# A nanobody against a J domain-containing protein from Vibrionaceae

Target, a J domain-containing protein or one domain of it: MRSSSRRRNQYKFHILRKESSYIAIYDNEDVNVILDDLEEQGYLYLDYIRAKNSVLAVDKWQQVQKEEVARLHHKNRELQETIDALEKEIEQLEKNSRSNTSGSRTRGLNDLSPYSIIGVPEGCDDLQLIKKNHKRLSHIYHADKLQGAVSSDEMMKLINGAYELLTKK

Starting nanobody: EVQLVESGGGVVQPGGSLRLSCAASGSNIFILLMAWYRQAPGKQRELVALILSSGKIKSADSVKGRFTISRVNAKDTVYLQMNSLRPEDTALYYCYMYIIRNGVDDYYWGQGTLVTVSS

Predicted complex (target, then binder):
Amino acid sequence: MRSSSRRRNQYKFHILRKESSYIAIYDNEDVNVILDDLEEQGYLYLDYIRAKNSVLAVDKWQQVQKEEVARLHHKNRELQETIDALEKEIEQLEKNSRSNTSGSRTRGLNDLSPYSIIGVPEGCDDLQLIKKNHKRLSHIYHADKLQGAVSSDEMMKLINGAYELLTKK
Amino acid sequence: EVQLVESGGGVVQPGGSLRLSCAASGSNIFILLMAWYRQAPGKQRELVALILSSGKIKSADSVKGRFTISRVNAKDTVYLQMNSLRPEDTALYYCYMYIIRNGVDDYYWGQGTLVTVSS
């Protein structure tokens, strides 16, 4: 009998799930054989975590997941606010373009300058701001893809192209 | 707590057969691995055979074709059918299981059952 041979130290546990059931497996010499066998029986390998015992390993894993979901929800809200701000800016630029229209001038997003696409002032040299806005826009169109929003592939191409033009120099 | 109860050892002539059994006691048990180990006098303990919860088996080369491990999950029991026994199989045979019970994993050993192969 291996009594409480694991002292108060942190030990590595592999976390698996089958349906709603979680299981934690101590990282021992047989672990790979056990994990392979469990996966063949329909368990999904999730990750590993360090904890004092298998019960705490499962609890800790679930807490980490709850915190990550909350973080992603907060990030999603921030990105949506950025999208709303940029959509208002695009509408303003479209109004300005109609008031100054010539045959070669702006018609919506197709003719926007790289500065306008990224959402910085014309001629902006602030690489940190350009990077920040590029990152915000990238997260917005990646994150909103599943919500049935605009074609994010076309917007991502536009955003990335503008970023390259603004940062090449 | 969890206890392993072994049986089936004894004295047998060369060429004979024995069947070892080992049952785990306890409730809410999930047994991930069951195995038989043996230890001859003056030697280190060695794996004889193991069986996983899926039924997959691994055996030592020295016993392949002669020993067969099996398990009955409904009874939390592992068996070792030992055929064509030889004097060098004389050893104390230990049941070994890796068990999750009430969310806590641990390893368990039986008390050992003696197998003697002699004329």
């Amino acid at each position: 009998m291996r009594s409480s041979s694991r002292r108060r130290n942190q030990y590595k546990f592999h976390i698996l799930r089958k349906e709603s059931s979680y299981i934690a497996i101590y990282d021992n010499e047989d672990v790979n054989v056990i994990l392979d066998d469990l996966e063949e029986q329909g368990y999904l390998y999730l990750d590993y975590i360090r904890a004092k015992n298998s019960v705490l390993a499962v609890d800790k894993w679930q807490q980490v997941q709850k915190e990550e979901v909350a973080r992603l929800h907060h990030k999603n809200r921030e990105l949506q606010e950025t999208i709303d701000a940029l959509e208002k800016e695009i509408e303003q630029l479209e109004k300005n373009s109609r008031s100054n229209t010539s045959g070669s001038r702006t018609r919506g997003l197709n003719d926007l300058s790289p500065y306008s696409i990224i959402g910085v002032p014309e001629g902006c040299d602030d690489l940190q701001l350009i990077k920040k806005n590029h990152k915000r826009l990238s997260h917005i169109y990646h994150a909103d893809k599943l919500q049935g929003a605009v074609s994010s592939d076309e917007m991502m191409k536009l955003i990335n192209g503008a970023y390259e033009l603004l940062t090449k120099k | 707590e969890v206890q392993l109860v072994e049986s089936g050892g004894g004295v047998v002539q060369p060429g004979g057969s024995l069947r070892l059994s080992c049952a785990a006691s306890g409730s809410n048990i999930f047994i991930l691995l069951m195995a038989w180990y043996r230890q001859a006098p003056g030697k280190q303990r060695e794996l004889v055979a193991l069986i996983l919860s899926s039924g997959k088996i691994k055996s030592a080369d020295s016993v392949k074709g002669r020993f067969t491990i099996s398990r009955v999950n409904a009874k939390d029991t592992v068996y070792l059918q030992m055929n064509s026994l030889r004097p060098e199989d004389t050893a104390l045979y230990y049941c070994y299981m890796y068990i999750i019970r009430n969310g806590v994993d641990d390893y368990y050993w039986g008390q050992g059952t003696l197998v003697t192969v002699s004329s």

The site on the target combines a helical stretch (D30, V33, I34, D37, L38, E40, Q41), strand residues I23 to Y26, the nearby N28, a patch at N53 to V55, and the arginine-rich N-terminus. Numbering runs sequentially along each chain and follows no antibody scheme.

All structures and outcomes here come from prediction, and none from experiment. Each candidate is compared with the template, the best design so far. The first template is the starting nanobody, which has no reliably predicted position on the target.

## CDR2 and the middle of CDR3

The first candidate carries S53R in CDR2, where the serine has no assignable contacts yet. It is disfavored by the calculation. The variant also lacks a dependable pose, so contacts cannot explain the difference.

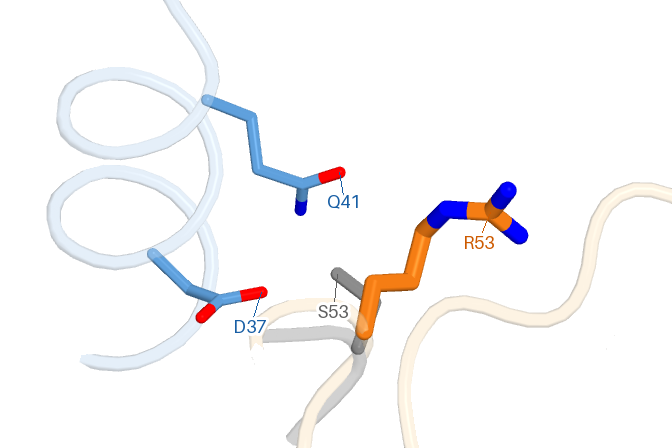
S53R near target D37 and Q41, with the old side chain in gray, the new one in orange and target residues in blue. Dashes in these pictures mark polar contacts in a single prediction; the text goes by what most predictions agree on, which may be fewer bonds.

G103A adds a methyl group to a CDR3 glycine whose contacts are likewise unknown. Predicted affinity is about the same. The backbone of A103 forms a hydrogen bond with target S54, but this brings no net benefit, and the template keeps its glycine.

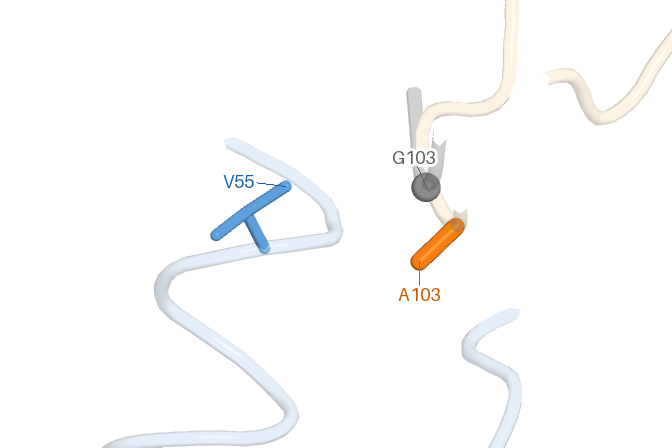
G103A beside target V55.

Y98H+V104D alters two more CDR3 residues of the still unplaced nanobody. The result is a predicted gain, and the pair enters the template. H98 hydrogen-bonds to target D30 and lies against D30 and I34, while D104 only grazes target N53, S54 and V55. A compact ring that can donate a hydrogen bond plausibly suits an aspartate beside a hydrophobic residue, although neither change is tested alone.

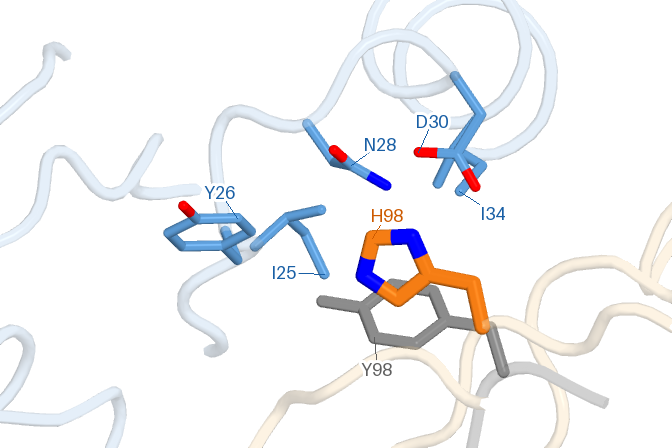
Y98H among target I25, Y26, N28, D30 and I34.

## Along CDR3

Binder D106 rests against target R2 and forms a salt bridge with it. Changing it to tryptophan, D106W, is expected to reduce affinity. The complex loses its defined arrangement, probably because a bulky neutral ring cannot replace a short carboxylate beside the basic N-terminus.

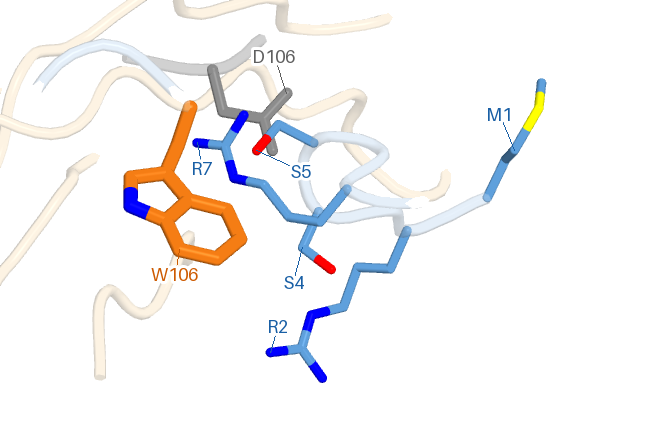
D106W near target M1, R2 and R7.

Y96E changes a tyrosine at the base of CDR3 that hydrogen-bonds to target N28 and D30 and leans on D30. Predicted affinity falls sharply, and no reliable pose remains. Glutamate likely fails on two fronts: it lacks the ring and donor hydroxyl, and it brings negative charge toward an aspartate.

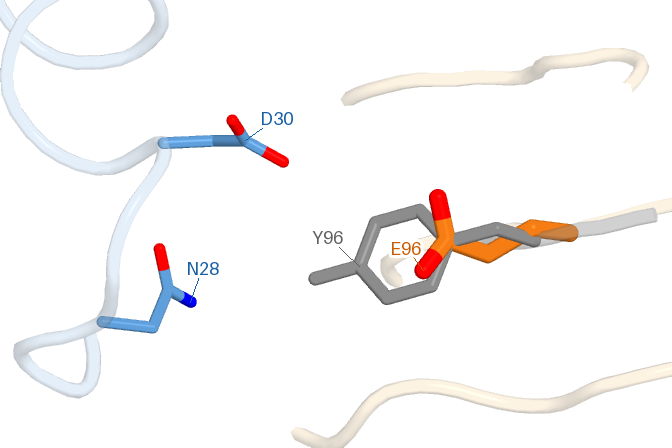
Y96E facing target N28 and D30.

I99L moves the branch point of a CDR3 side chain that has no persistent contact with the target. The calculation favors it, and it joins the template. L99 makes no lasting contact either, so the interface offers no explanation. An effect on loop shape is possible.

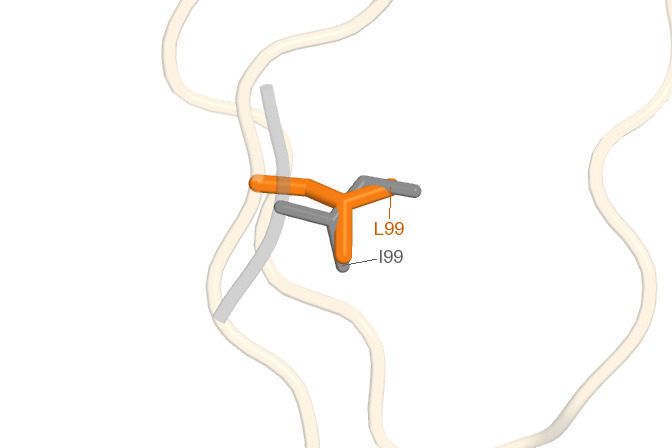
I99L, with no target residue close enough to be drawn.

Binder Y107 lies against target R6, Y26 and N28 and hydrogen-bonds to R6. The change Y107H gives a predicted loss. Histidine retains only the contact with Y26, which suggests that the smaller ring cannot span the surface that tyrosine covers.

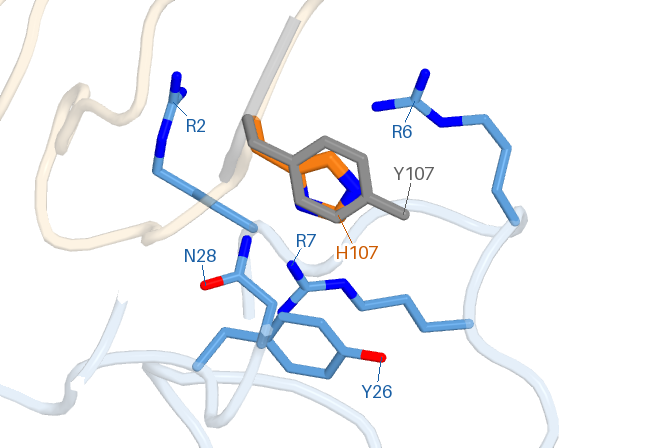
Y107H near target R6, Y26 and N28.

D105W replaces an aspartate that fits against target I25 and Y26 and hydrogen-bonds to the Y26 backbone, while its own backbone bonds to target R2 and S54. Predicted affinity falls. W105 keeps only the packing with Y26 and the bond to S54.

Elsewhere, binder F30 gains contact with target L38, but binder L52 leaves target I34, and binder Y96 loses its bond to N28 and its packing against D30. The large indole seems to shift the nanobody across the site.

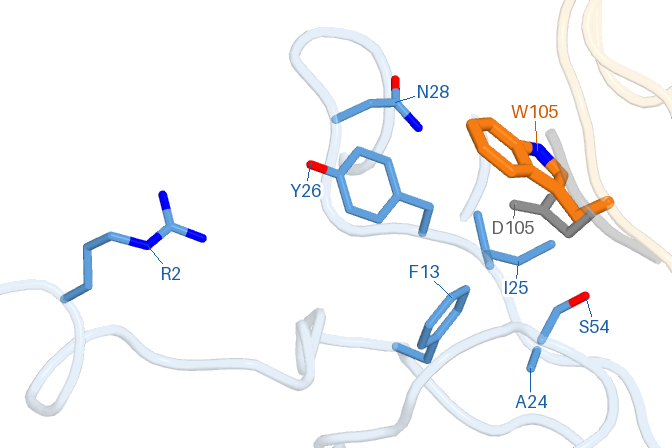
D105W beside target I25, Y26 and S54.

## CDR1 and the contact with the target's N-terminus

In CDR1, L32 nestles against target I25, I34 and L38, a hydrophobic patch shared by strand and helix. L32S is strongly disfavored by the calculation. The nanobody can no longer be placed with confidence, presumably because a small polar side chain leaves this patch uncovered.

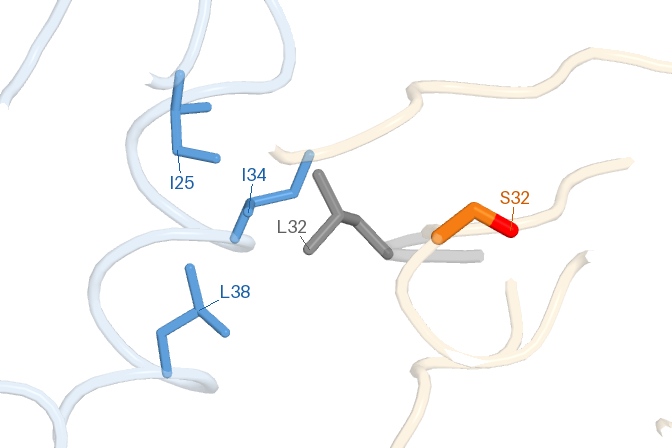
L32S laid onto the template's pose, with target I25, I34 and L38.

L32V+D106Q shortens the same leucine and neutralizes D106. In the current template, that aspartate forms salt bridges with target R2 and R6, touches R2 and hydrogen-bonds to its backbone. The pair produces a large predicted loss and leaves the pose unresolved. Reduced hydrophobic reach and lost charge pairing are both plausible causes, and this candidate cannot separate them.

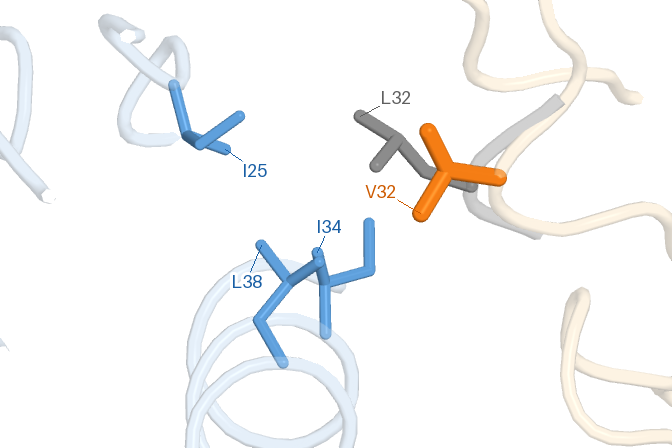
L32V laid onto the template's pose, with target I25, I34 and L38.

D106E keeps the charge that pairs with target R2 and R6 and lengthens the side chain by one methylene. It is expected to reduce affinity greatly, and no dependable pose emerges. Charge alone therefore appears insufficient. Together with the tryptophan result, this suggests a need for the particular reach of aspartate.

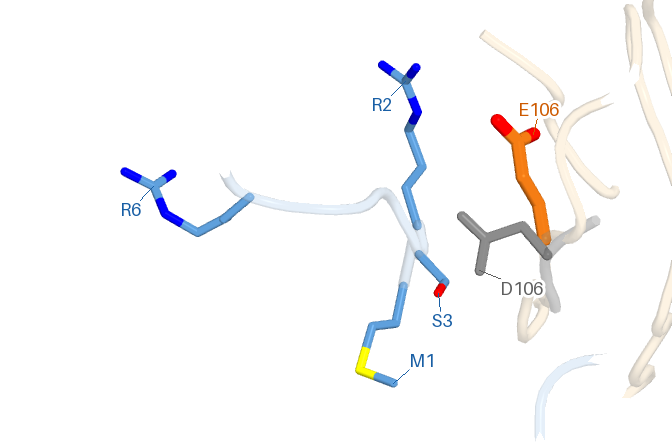
D106E near target M1, R2, S3 and R6.

## The CDR2 serines and CDR3 position 105

S53R returns in the current template, where the serine's role is visible: its side chain hydrogen-bonds to target D37 and Q41, and its backbone to D37. Predicted affinity drops steeply. R53 preserves the backbone bond and lies against Q41, but forms no salt bridge with D37. The long side chain probably fits poorly so close to the helix, despite its complementary charge.

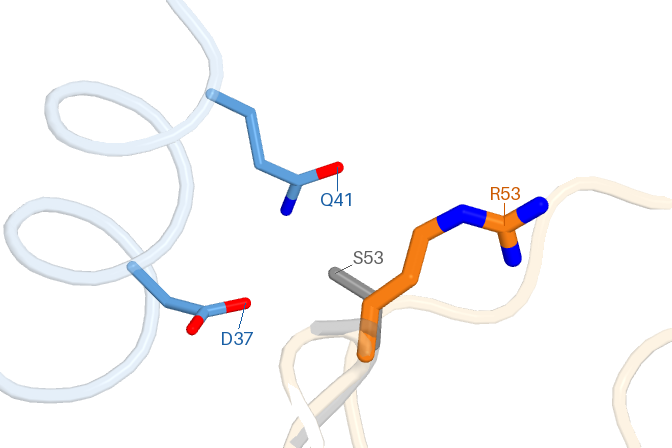
S53R beside target D37 and Q41.

D105V puts a branched hydrocarbon in place of the aspartate that meets target I25 and Y26 and bonds to the Y26 backbone. The calculation strongly disfavors it, and the pose becomes uncertain. Valine is compact but, unlike aspartate, has no side-chain atom for hydrogen bonding, and its branching may crowd the strand.

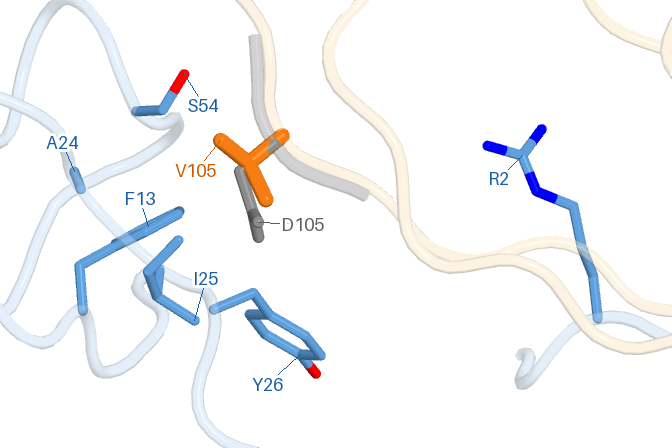
D105V beside target A24, I25 and Y26.

Binder S54 hydrogen-bonds to target D37 through both backbone and side chain, and touches Q41. S54Q brings a large predicted loss, with no well-defined complex. Glutamine is also polar, but its amide likely sits too far out to reproduce the close grip of the serine hydroxyl.

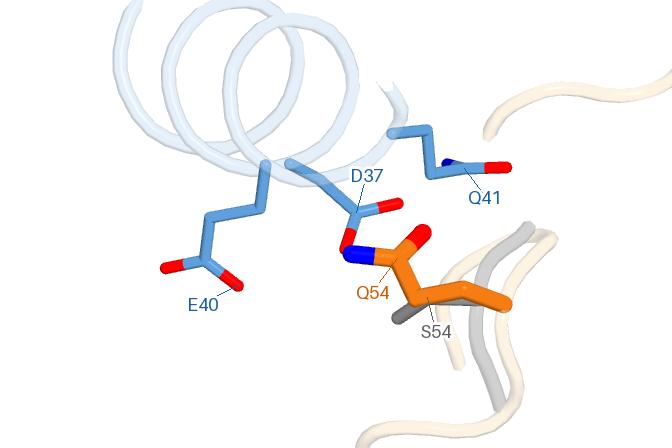
S54Q laid onto the template's pose, with target D37, E40 and Q41.

S53A removes the hydroxyl that bonds to target D37 and Q41. Predicted affinity is essentially unchanged, and the template retains serine. A53 keeps the backbone bond to D37, while binder H98 gains contact with target Y26 and binder S54 loses contact with Q41. Set beside the arginine result, this suggests that small size matters more here than the hydroxyl.

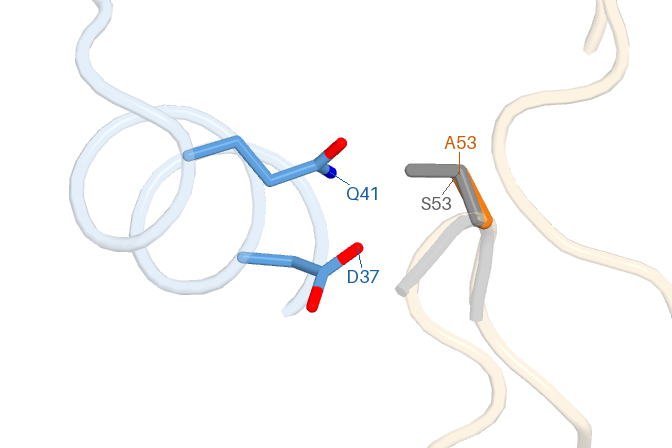
S53A beside target D37 and Q41.

S54V changes the neighboring serine, with its bonds to target D37 and its contact with Q41. Predicted affinity falls far below that of the template, and the nanobody has no settled position. Valine cannot offer a side-chain hydrogen bond and, like glutamine, is larger than serine. Either property could account for the loss.

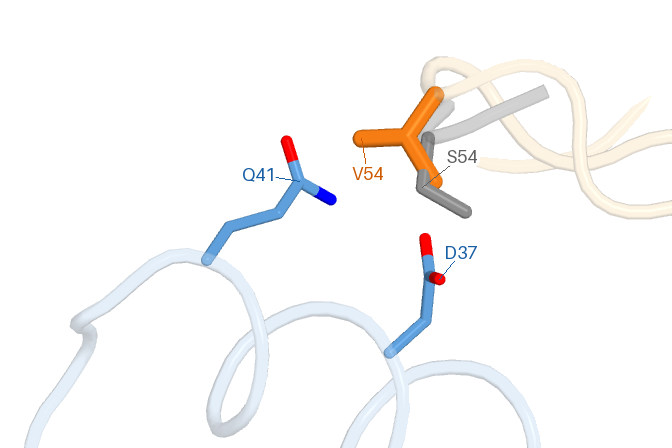
S54V laid onto the template's pose, with target D37 and Q41.

D105S shortens and neutralizes the residue lying against target I25 and Y26. It is expected to enhance affinity and becomes the template. S105 preserves that packing, the bond to the Y26 backbone and its own backbone bond to target S54, though the bond to R2 is gone.

Binder H98 now touches target Y26, and binder D104 gains a bond to the backbone of target S54 as binder G103 loses its bond to that residue. Given the tryptophan and valine results, the position seems to suit a small polar group, with no need for charge.

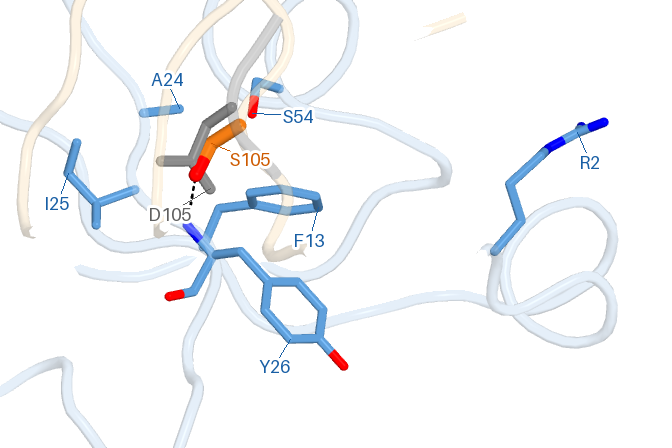
D105S beside target I25, Y26 and S54.

## The assembled interface

The best design overall carries Y98H+I99L+V104D+D105S. The calculation favors it by a wide margin over the start, and its modelled interface is moderately confident.

Final nanobody: EVQLVESGGGVVQPGGSLRLSCAASGSNIFILLMAWYRQAPGKQRELVALILSSGKIKSADSVKGRFTISRVNAKDTVYLQMNSLRPEDTALYYCYMHLIRNGDSDYYWGQGTLVTVSS

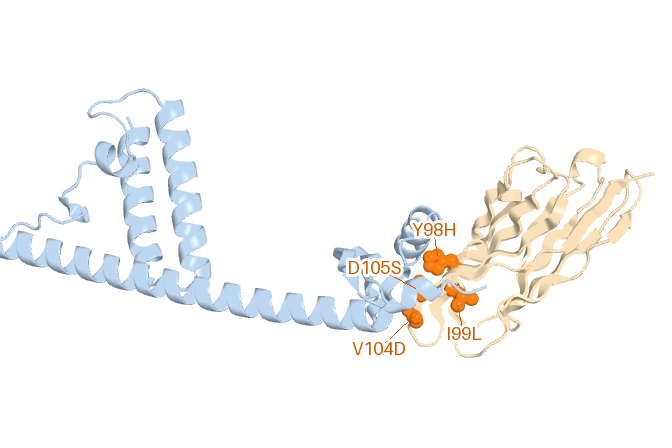
The final complex, with the target in pale blue, the binder in pale orange and the side chains that differ from the start as orange spheres.

## What the predictions favor for this target

On the helix, the predictions favor a leucine-sized hydrophobic residue at binder position 32, covering target I34, L38 and the adjoining I25. Binder L33 and L52 extend this packing. Target D37 is best met by small CDR2 residues: serine at 54, and serine or alanine at 53. At the edges, binder K56 pairs with target E40 and binder E1 with target R2, though neither is tested.

Around target Y26, N28 and D30, the favored residues are rings capable of hydrogen bonding: Y96, Y107 and H98, the last introduced together with D104, which bonds to target S54. Position 105 does best with a small polar side chain that reaches the Y26 backbone. Leucine is preferred at 99 without a visible contact. Aspartate is preferred at 106, although its salt bridges are not among the final model's contacts.

The predictions argue against bulk at 53, 54 or 105, valine at 105, a small polar residue at 32, an acid at 96, a smaller ring at 107, and even the one-carbon extension of aspartate at 106.